Target, peptide methionine sulfoxide reductase MsrB: MTEYRKDPDRIAALSPEEYRVTQKNGTERPGTGKYLNNKEPGIYVDIVSGEPLFASSDKYESGCGWPSFTKPIESAHVAEKHDFTMGMIRTEVRSRDGDSHLGHVFPDGPSDRGGLRYCINSASLRFIHRDDMEAQGYGAYLDQVEDVT

Starting nanobody: QVQLVESGGGSVQAGGSLRLSCAASGYTDDNYIFGWFRQAPGKEREGVAALNPKIGYIYYADSVKGRFTVSLDNAKNTVYLQMNSLKPEDTALYYCAAGDVRSIRRSPAIQFSYWGQGTQVTVSA

In silico complex, binder last:
């Protein structure tokens, strides 16, 4: 069974933007993330821990300016922290083992796909193309990745 | 216009339970989230729990997780807050609130724009 952790060496290797987003709860500028327009088949893992977080099959265009997903690959790899402030609510999403800030989840997602929108910073993610998934130890998730025609 | 009326507050000893009710009316679609906030004397109002009935998504503050349960009775249009294992720190004026989930189009958060008048909960040691 694969164990994931908050890896100090990976944190030390992060770019300033990746560090600001994952470790200091920053938000990348809308429209600027490297995976915003990525349509390739694969999975997105925590750039710090390597935890599998999202699949390309669950990615959709929401118009929000950040990569958007309808659900995580496994709910056990994401943690939700509800922030109730001044008569408002926002739900932060973090990786469970890497404890990286990922973004937020909102209840305005497609209703036929569960109604949730996971709005995620590209700076928190590393994309693993379907063709590389088995070699990198993610073969168990191949059935969640759509075929590209 | 959404209207909210709370009831069920009172005094209870630590370890006890209370059930708050919020009669909700005036909403015209299913894009509303219902929640409970509380304000202790000298403190800022804080969120406690919320429920999005359309998708069944439930929000809890960490301080109440496992002890409080929010629910909706659609037949009665009533939102409940079941409070178990109450602590003196739970003493506060509890407000029912509602927000239009579409408010996130103008803010990175769901805004609760409709509020009841509040019901007092007092938990003695």
């Amino acid at each position: 069974m694969t164990e994931y952790r908050k890896d100090p060496d990976r944190i030390a290797a992060l770019s300033p933007e990746e560090y600001r987003v994952t470790q200091k709860n920053g938000t990348e500028r809308p429209g600027t993330g490297k995976y915003l327009n990525n349509k390739e088949p694969g999975i997105y893992v925590d750039i710090v821990s390597g935890e599998p977080l999202f699949a390309s099959s669950d990615k959709y265009e929401s118009g929000c300016g950040w990569p958007s997903f309808t659900k995580p690959i496994e709910s056990a790899h994401v943690a939700e922290k509800h922030d109730f402030t001044m008569g408002m609510i926002r739900t932060e999403v973090r990786s469970r083992d890497g404890d990286s800030h990922l973004g937020h989840v909102f209840p305005d997602g497609p209703s036929d796909r569960g109604g949730l929108r996971y709005c995620i910073n590209s700076a928190s993610l590393r994309f693993i193309h379907r063709d590389d998934m088995e070699a990198q130890g993610y073969g168990a998730y191949l059935d969640q990745v759509e075929d590209v025609t | 216009q959404v209207q909210l009326v709370e009831s069920g507050g009172g005094s209870v000893q630590a370890g006890g339970s209370l059930r708050l009710s919020c009669a909700a009316s005036g909403y015209t679609d299913d894009n509303y989230i219902f929640g409970w906030f509380r304000q202790a004397p000298g403190k800022e109002r804080e969120g406690v729990a919320a429920l999005n009935p359309k998708i069944g998504y439930i929000y809890y503050a960490d301080s109440v997780k496992g002890r409080f349960t929010v629910s909706l009775d659609n037949a009665k249009n009533t939102v409940y807050l079941q409070m178990n294992s109450l602590k003196p720190e739970d003493t506060a004026l509890y407000y029912c609130a509602a927000g239009d989930v579409r408010s996130i189009r103008r803010s990175p958060a769901i805004q609760f724009s409709y509020w009841g008048q509040g019901t007092q909960v007092t938990v003695s040691a």

The site comprised target strand residues, including E80, H82, F84 and I89, and loop residues, including G87, P107 and L116. Nanobody CDR2 lay against E80, H82, F84, P107 and L116, while CDR3 residues I110 and F112 formed backbone hydrogen bonds with target I89 and G87. Numbering is sequential along each chain, with no antibody scheme applied. All structures and binding effects were model predictions, and experiments might differ. Each mutant carried edits to the nanobody and was compared with the template, the best design up to that point.

With I55L in CDR2, the template was predicted to remain the better binder. Leucine kept isoleucine's contacts with target P107 and G115 but lost L116, and nanobody Y57 lost target H82. Since the two side chains are isomers, shape probably mattered here.

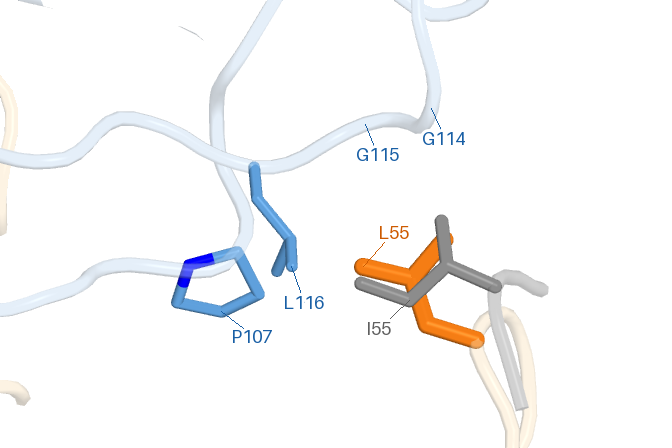
I55L near target P107, G115 and L116, with the old side chain gray, the new one orange and target residues blue. Here and below, any dashes link polar atoms that lie close in one sampled model; only those that persist from model to model count as bonds in the text.

All told, the CDR3 mutant I110R+F112W was predicted to bind far more weakly, and it could not be placed reliably. The original residues both packed against target I89 and supplied the backbone hydrogen bonds. Added charge or bulk may have disrupted this close pairing, but the edits were not separated.

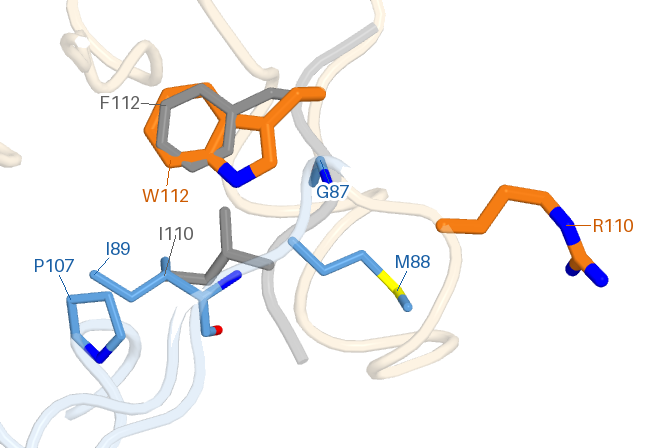
I110R+F112W, laid onto the earlier design's pose, with target G87, M88, I89 and P107.

Y57D in CDR2 shifted predicted binding sharply downward and left the pose uncertain. Tyrosine had hydrogen-bonded to target E80 and rested against H82 and L116. Aspartate was plausibly too short to replace that packing, while also bringing negative charge near E80.

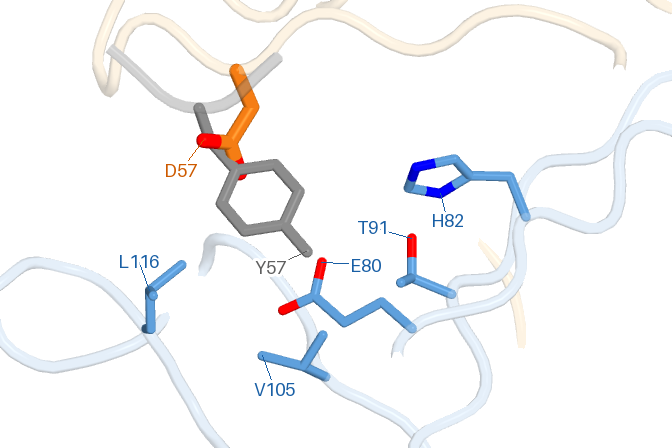
Y57D with target E80, H82 and L116.

N52V+A109G was modeled next and appeared to enhance binding, becoming the template. In CDR2, V52 packed against target P107, which asparagine had only grazed. In CDR3, G109 gave up alanine's packing on target M88. Nanobody V101 and P108 gained contacts with target D108 and M88, respectively, while Y57 lost H82. A nonpolar side chain beside proline or a more flexible CDR3 could each have helped.

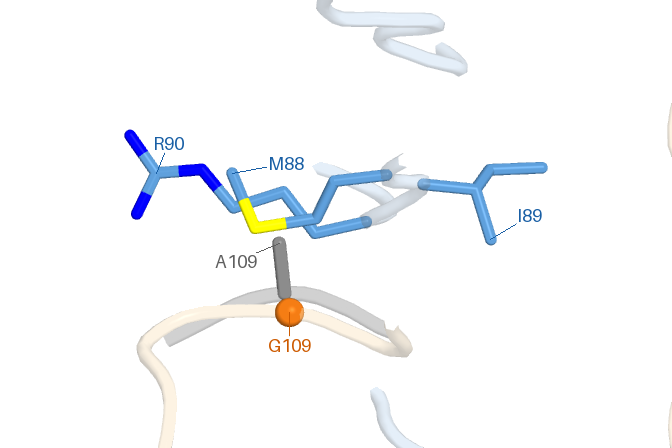
A109G with target M88, I89 and R90.

Against the target, the CDR3 mutant P108R was predicted to perform on par with the template and was not kept. Arginine lost proline's contact with target M88 and only brushed R90 and F106, while nanobody I104 gained target P107. Proline thus seemed dispensable.

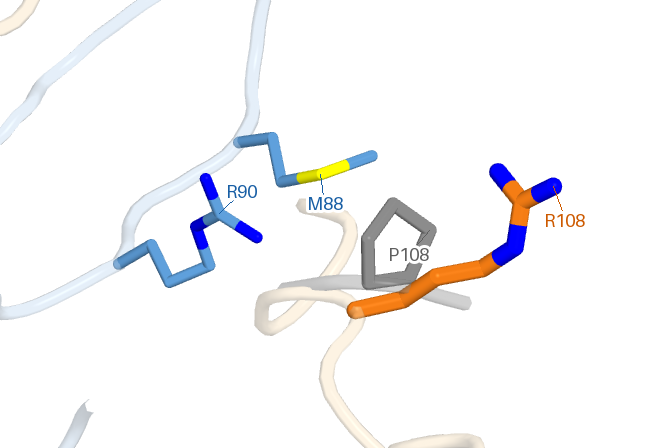
P108R with target M88 and R90.

With I55T+I110D, the template was predicted to be much the better binder, and no dependable pose emerged. Both isoleucines had packed against target P107. Polar or charged replacements probably suited that nonpolar surface poorly, although neither edit could be blamed individually.

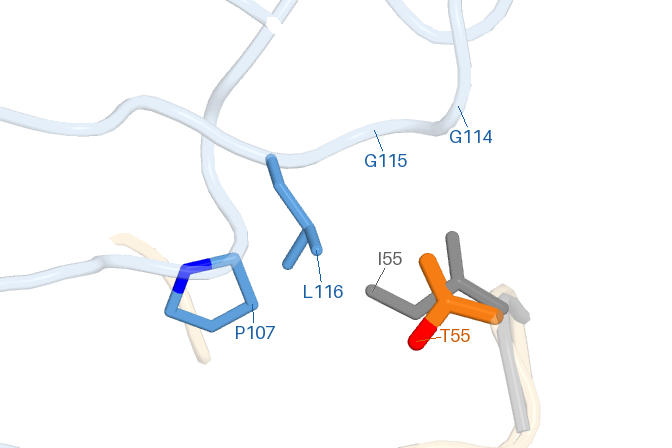
I55T, laid onto the earlier design's pose, with target P107, G115 and L116.

Overall, the CDR2 mutant Y59S was predicted to bind more weakly. Tyrosine had spanned target H82, F84 and I89, whereas serine reached only H82. Nanobody Y57 switched its hydrogen bond from target E80 to T91, and F112 lost its packing on G87. The large ring appeared necessary to cover this mostly hydrophobic patch.

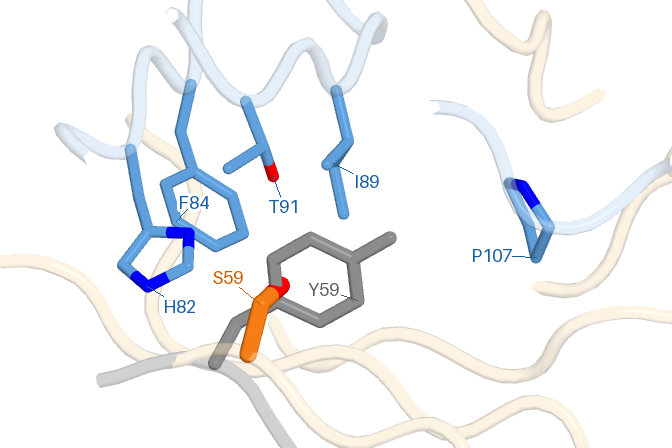
Y59S with target H82, F84 and I89.

Y57E+S107T left predicted binding about where it was and was not adopted. E57 lost the hydrogen bond to target E80 but still packed against L116, and T107 in CDR3, like serine, only skimmed target M88. Although the background differed from that of Y57D, the contrast suggested that reach mattered at position 57 and that negative charge alone did not explain the earlier loss.

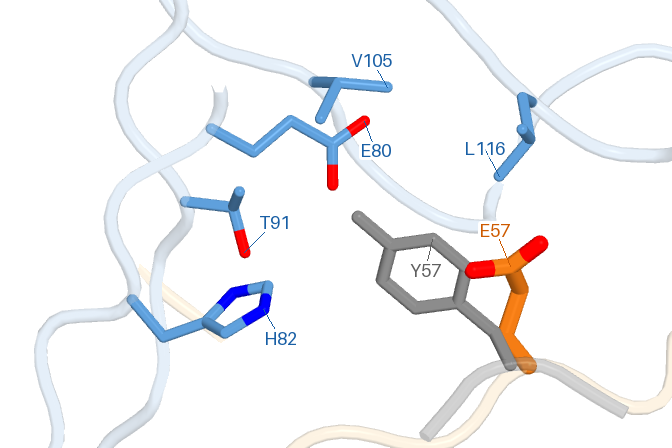
Y57E with target E80, H82 and L116.

When Y59H+F112W was modeled, it appeared to impair binding severely and gave no reliable pose. It altered two aromatic residues that both contacted target I89. Both mutants containing F112W had fared very poorly, casting suspicion on the larger ring, but each carried a second edit.

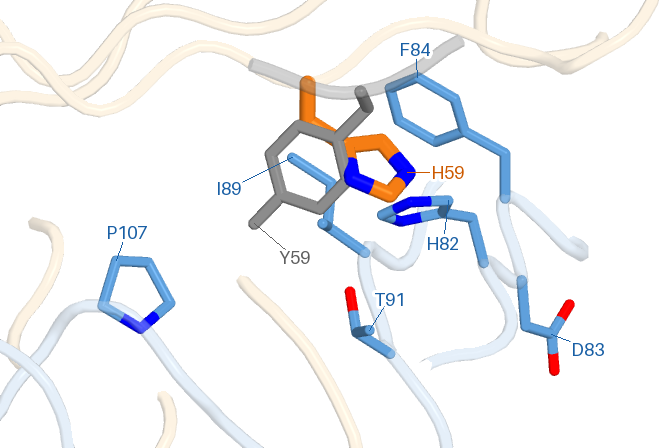
Y59H with target H82, F84 and I89.

The CDR3 mutant Q111W was predicted to perform much like the template, which was retained. Tryptophan kept glutamine's contact with target M88 and added G87, while nanobody P108 lost M88. The position apparently accepted bulk without benefiting from it.

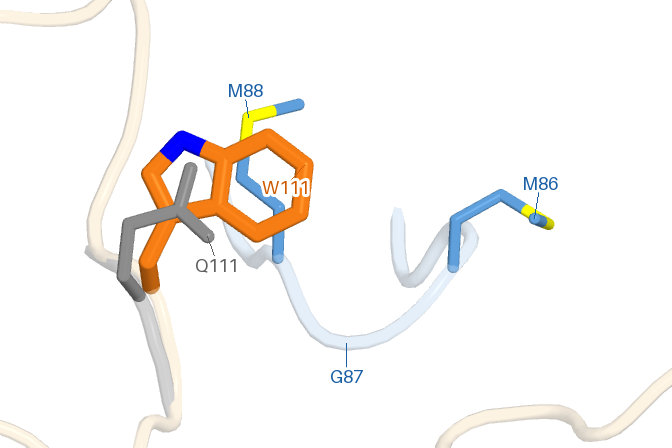
Q111W with target M86, G87 and M88.

With V52F, the template was predicted to be roughly matched, and valine stayed. Both side chains packed against target P107 alone, so the larger ring seemed to find no further surface to cover.

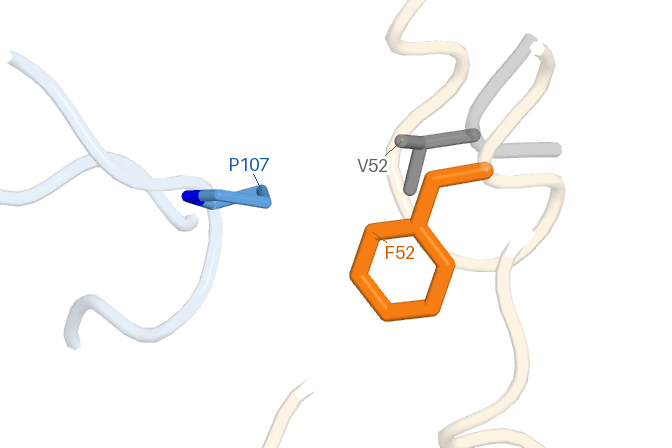
V52F with target P107.

All told, the Y57R mutant was predicted to bind more strongly, and it became the template. Arginine replaced the hydrogen bond to target E80 with a salt bridge and kept the L116 contact. It probably combined the reach of tyrosine and glutamate with a complementary charge.

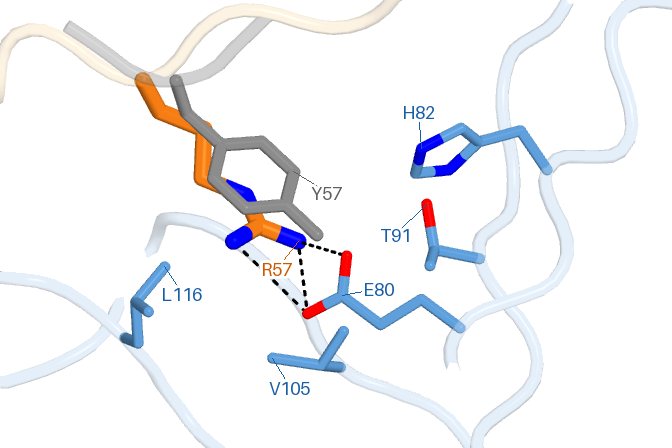
Y57R with target E80, H82 and L116.

V101L+P108E, placed in CDR3, shifted predicted binding favorably and was carried forward. Both edited positions nevertheless lost contacts. L101 only grazed target P107 and D108, against which valine had packed, and E108 lost the packing and backbone hydrogen bond that proline made with target R90 in this template. Elsewhere, nanobody R106 gained target P30 and C64, and I104 gained P107, while I110 and Q111 lost packing on I89 and M88. The benefit may have come indirectly, from the loop settling differently.

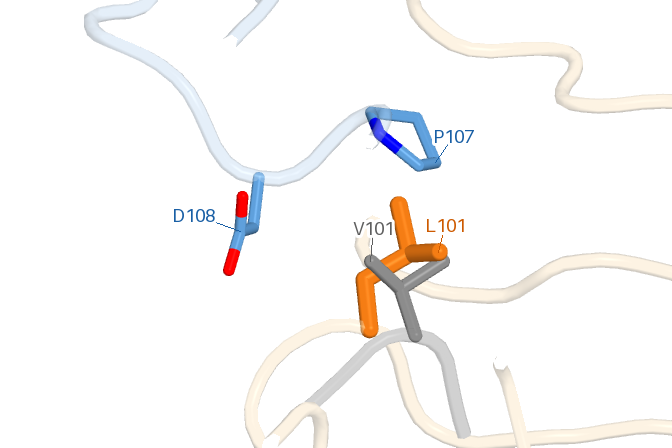
V101L with target P107 and D108.

The next model, I104M+G109D in CDR3, appeared to impair binding and was set aside. D109 gained a salt bridge with target R90 and packing on M88, while M104 kept F106 and D108 but lost P107. Nanobody R106 lost target P30 and W66, and framework G47 lost a backbone hydrogen bond to F84, although R45 gained one to M86. The new contacts apparently did not offset the losses.

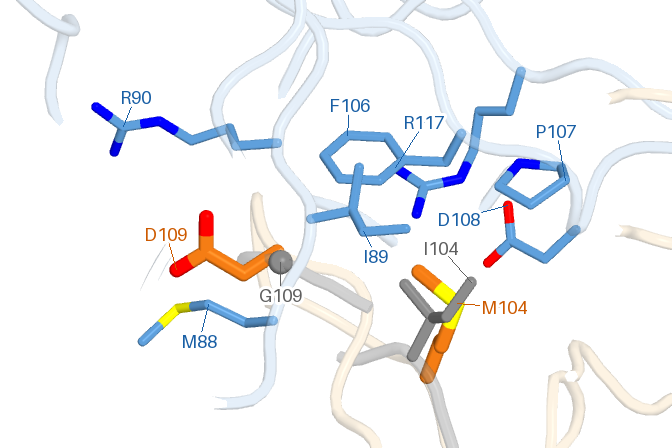
I104M+G109D with target M88, R90, F106, P107 and D108.

Against the target, the R57P mutant was predicted to perform far worse than the template. Proline made no stable target contact, forfeiting both E80 and L116, and nanobody G47 and A50 lost their contacts with target F84. Like aspartate, proline lacked reach, and its rigid backbone may also have distorted CDR2.

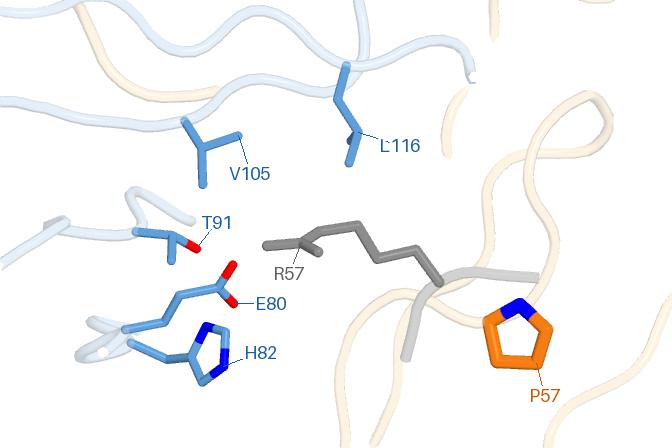
R57P with target E80, H82 and L116.

With I104N+I110W, the template was predicted to remain the stronger binder. N104 lost isoleucine's packing on target F106, P107 and D108. W110 preserved the backbone hydrogen bond to I89 but lost P107, and nanobody R106 again lost target P30 and W66. Reduced nonpolar packing around P107 was a plausible cause, with the share of each edit unresolved.

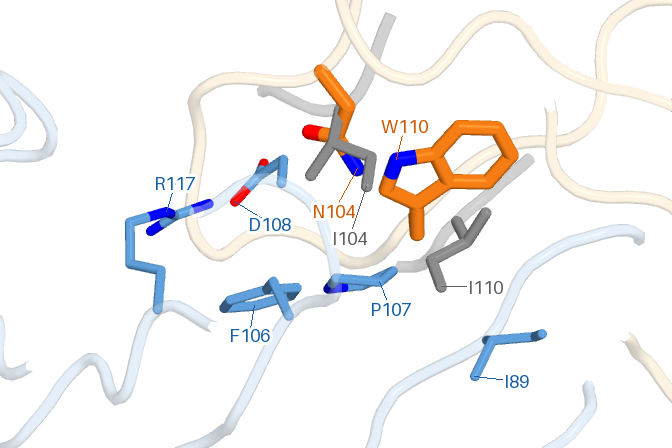
I104N+I110W with target I89, F106, P107 and D108.

The best design carried N52V+Y57R+V101L+P108E+A109G. It was predicted to bind far better than the starting nanobody, with moderate confidence in the modeled interface.

Final nanobody: QVQLVESGGGSVQAGGSLRLSCAASGYTDDNYIFGWFRQAPGKEREGVAALVPKIGRIYYADSVKGRFTVSLDNAKNTVYLQMNSLKPEDTALYYCAAGDLRSIRRSEGIQFSYWGQGTQVTVSA

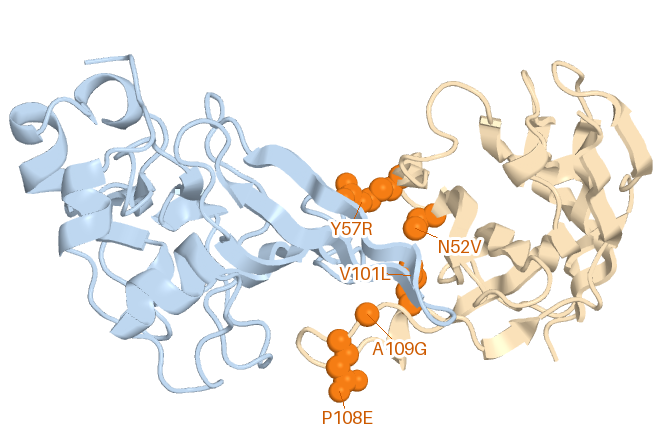
The final complex, with the target pale blue, the nanobody pale orange and side chains differing from the start as orange spheres.

For this target, the predictions favored nonpolar side chains around target P107, supplied by nanobody V52, I55, I104 and I110. They favored a long, positive residue at nanobody position 57 to reach target E80 and L116, and tyrosine at 59 to cover H82, F84 and I89. Nanobody I110 and F112 held the backbone pairing with target I89 and G87, and R106 extended the interface to target P30, C64 and W66, although that position was never varied. Extra bulk at nanobody positions 52 and 111 brought no predicted gain. The predictions argued against leucine at 55, aspartate or proline at 57, and serine at 59. Replacing I104, I110 or F112 also appeared unfavorable, though that evidence came only from paired edits.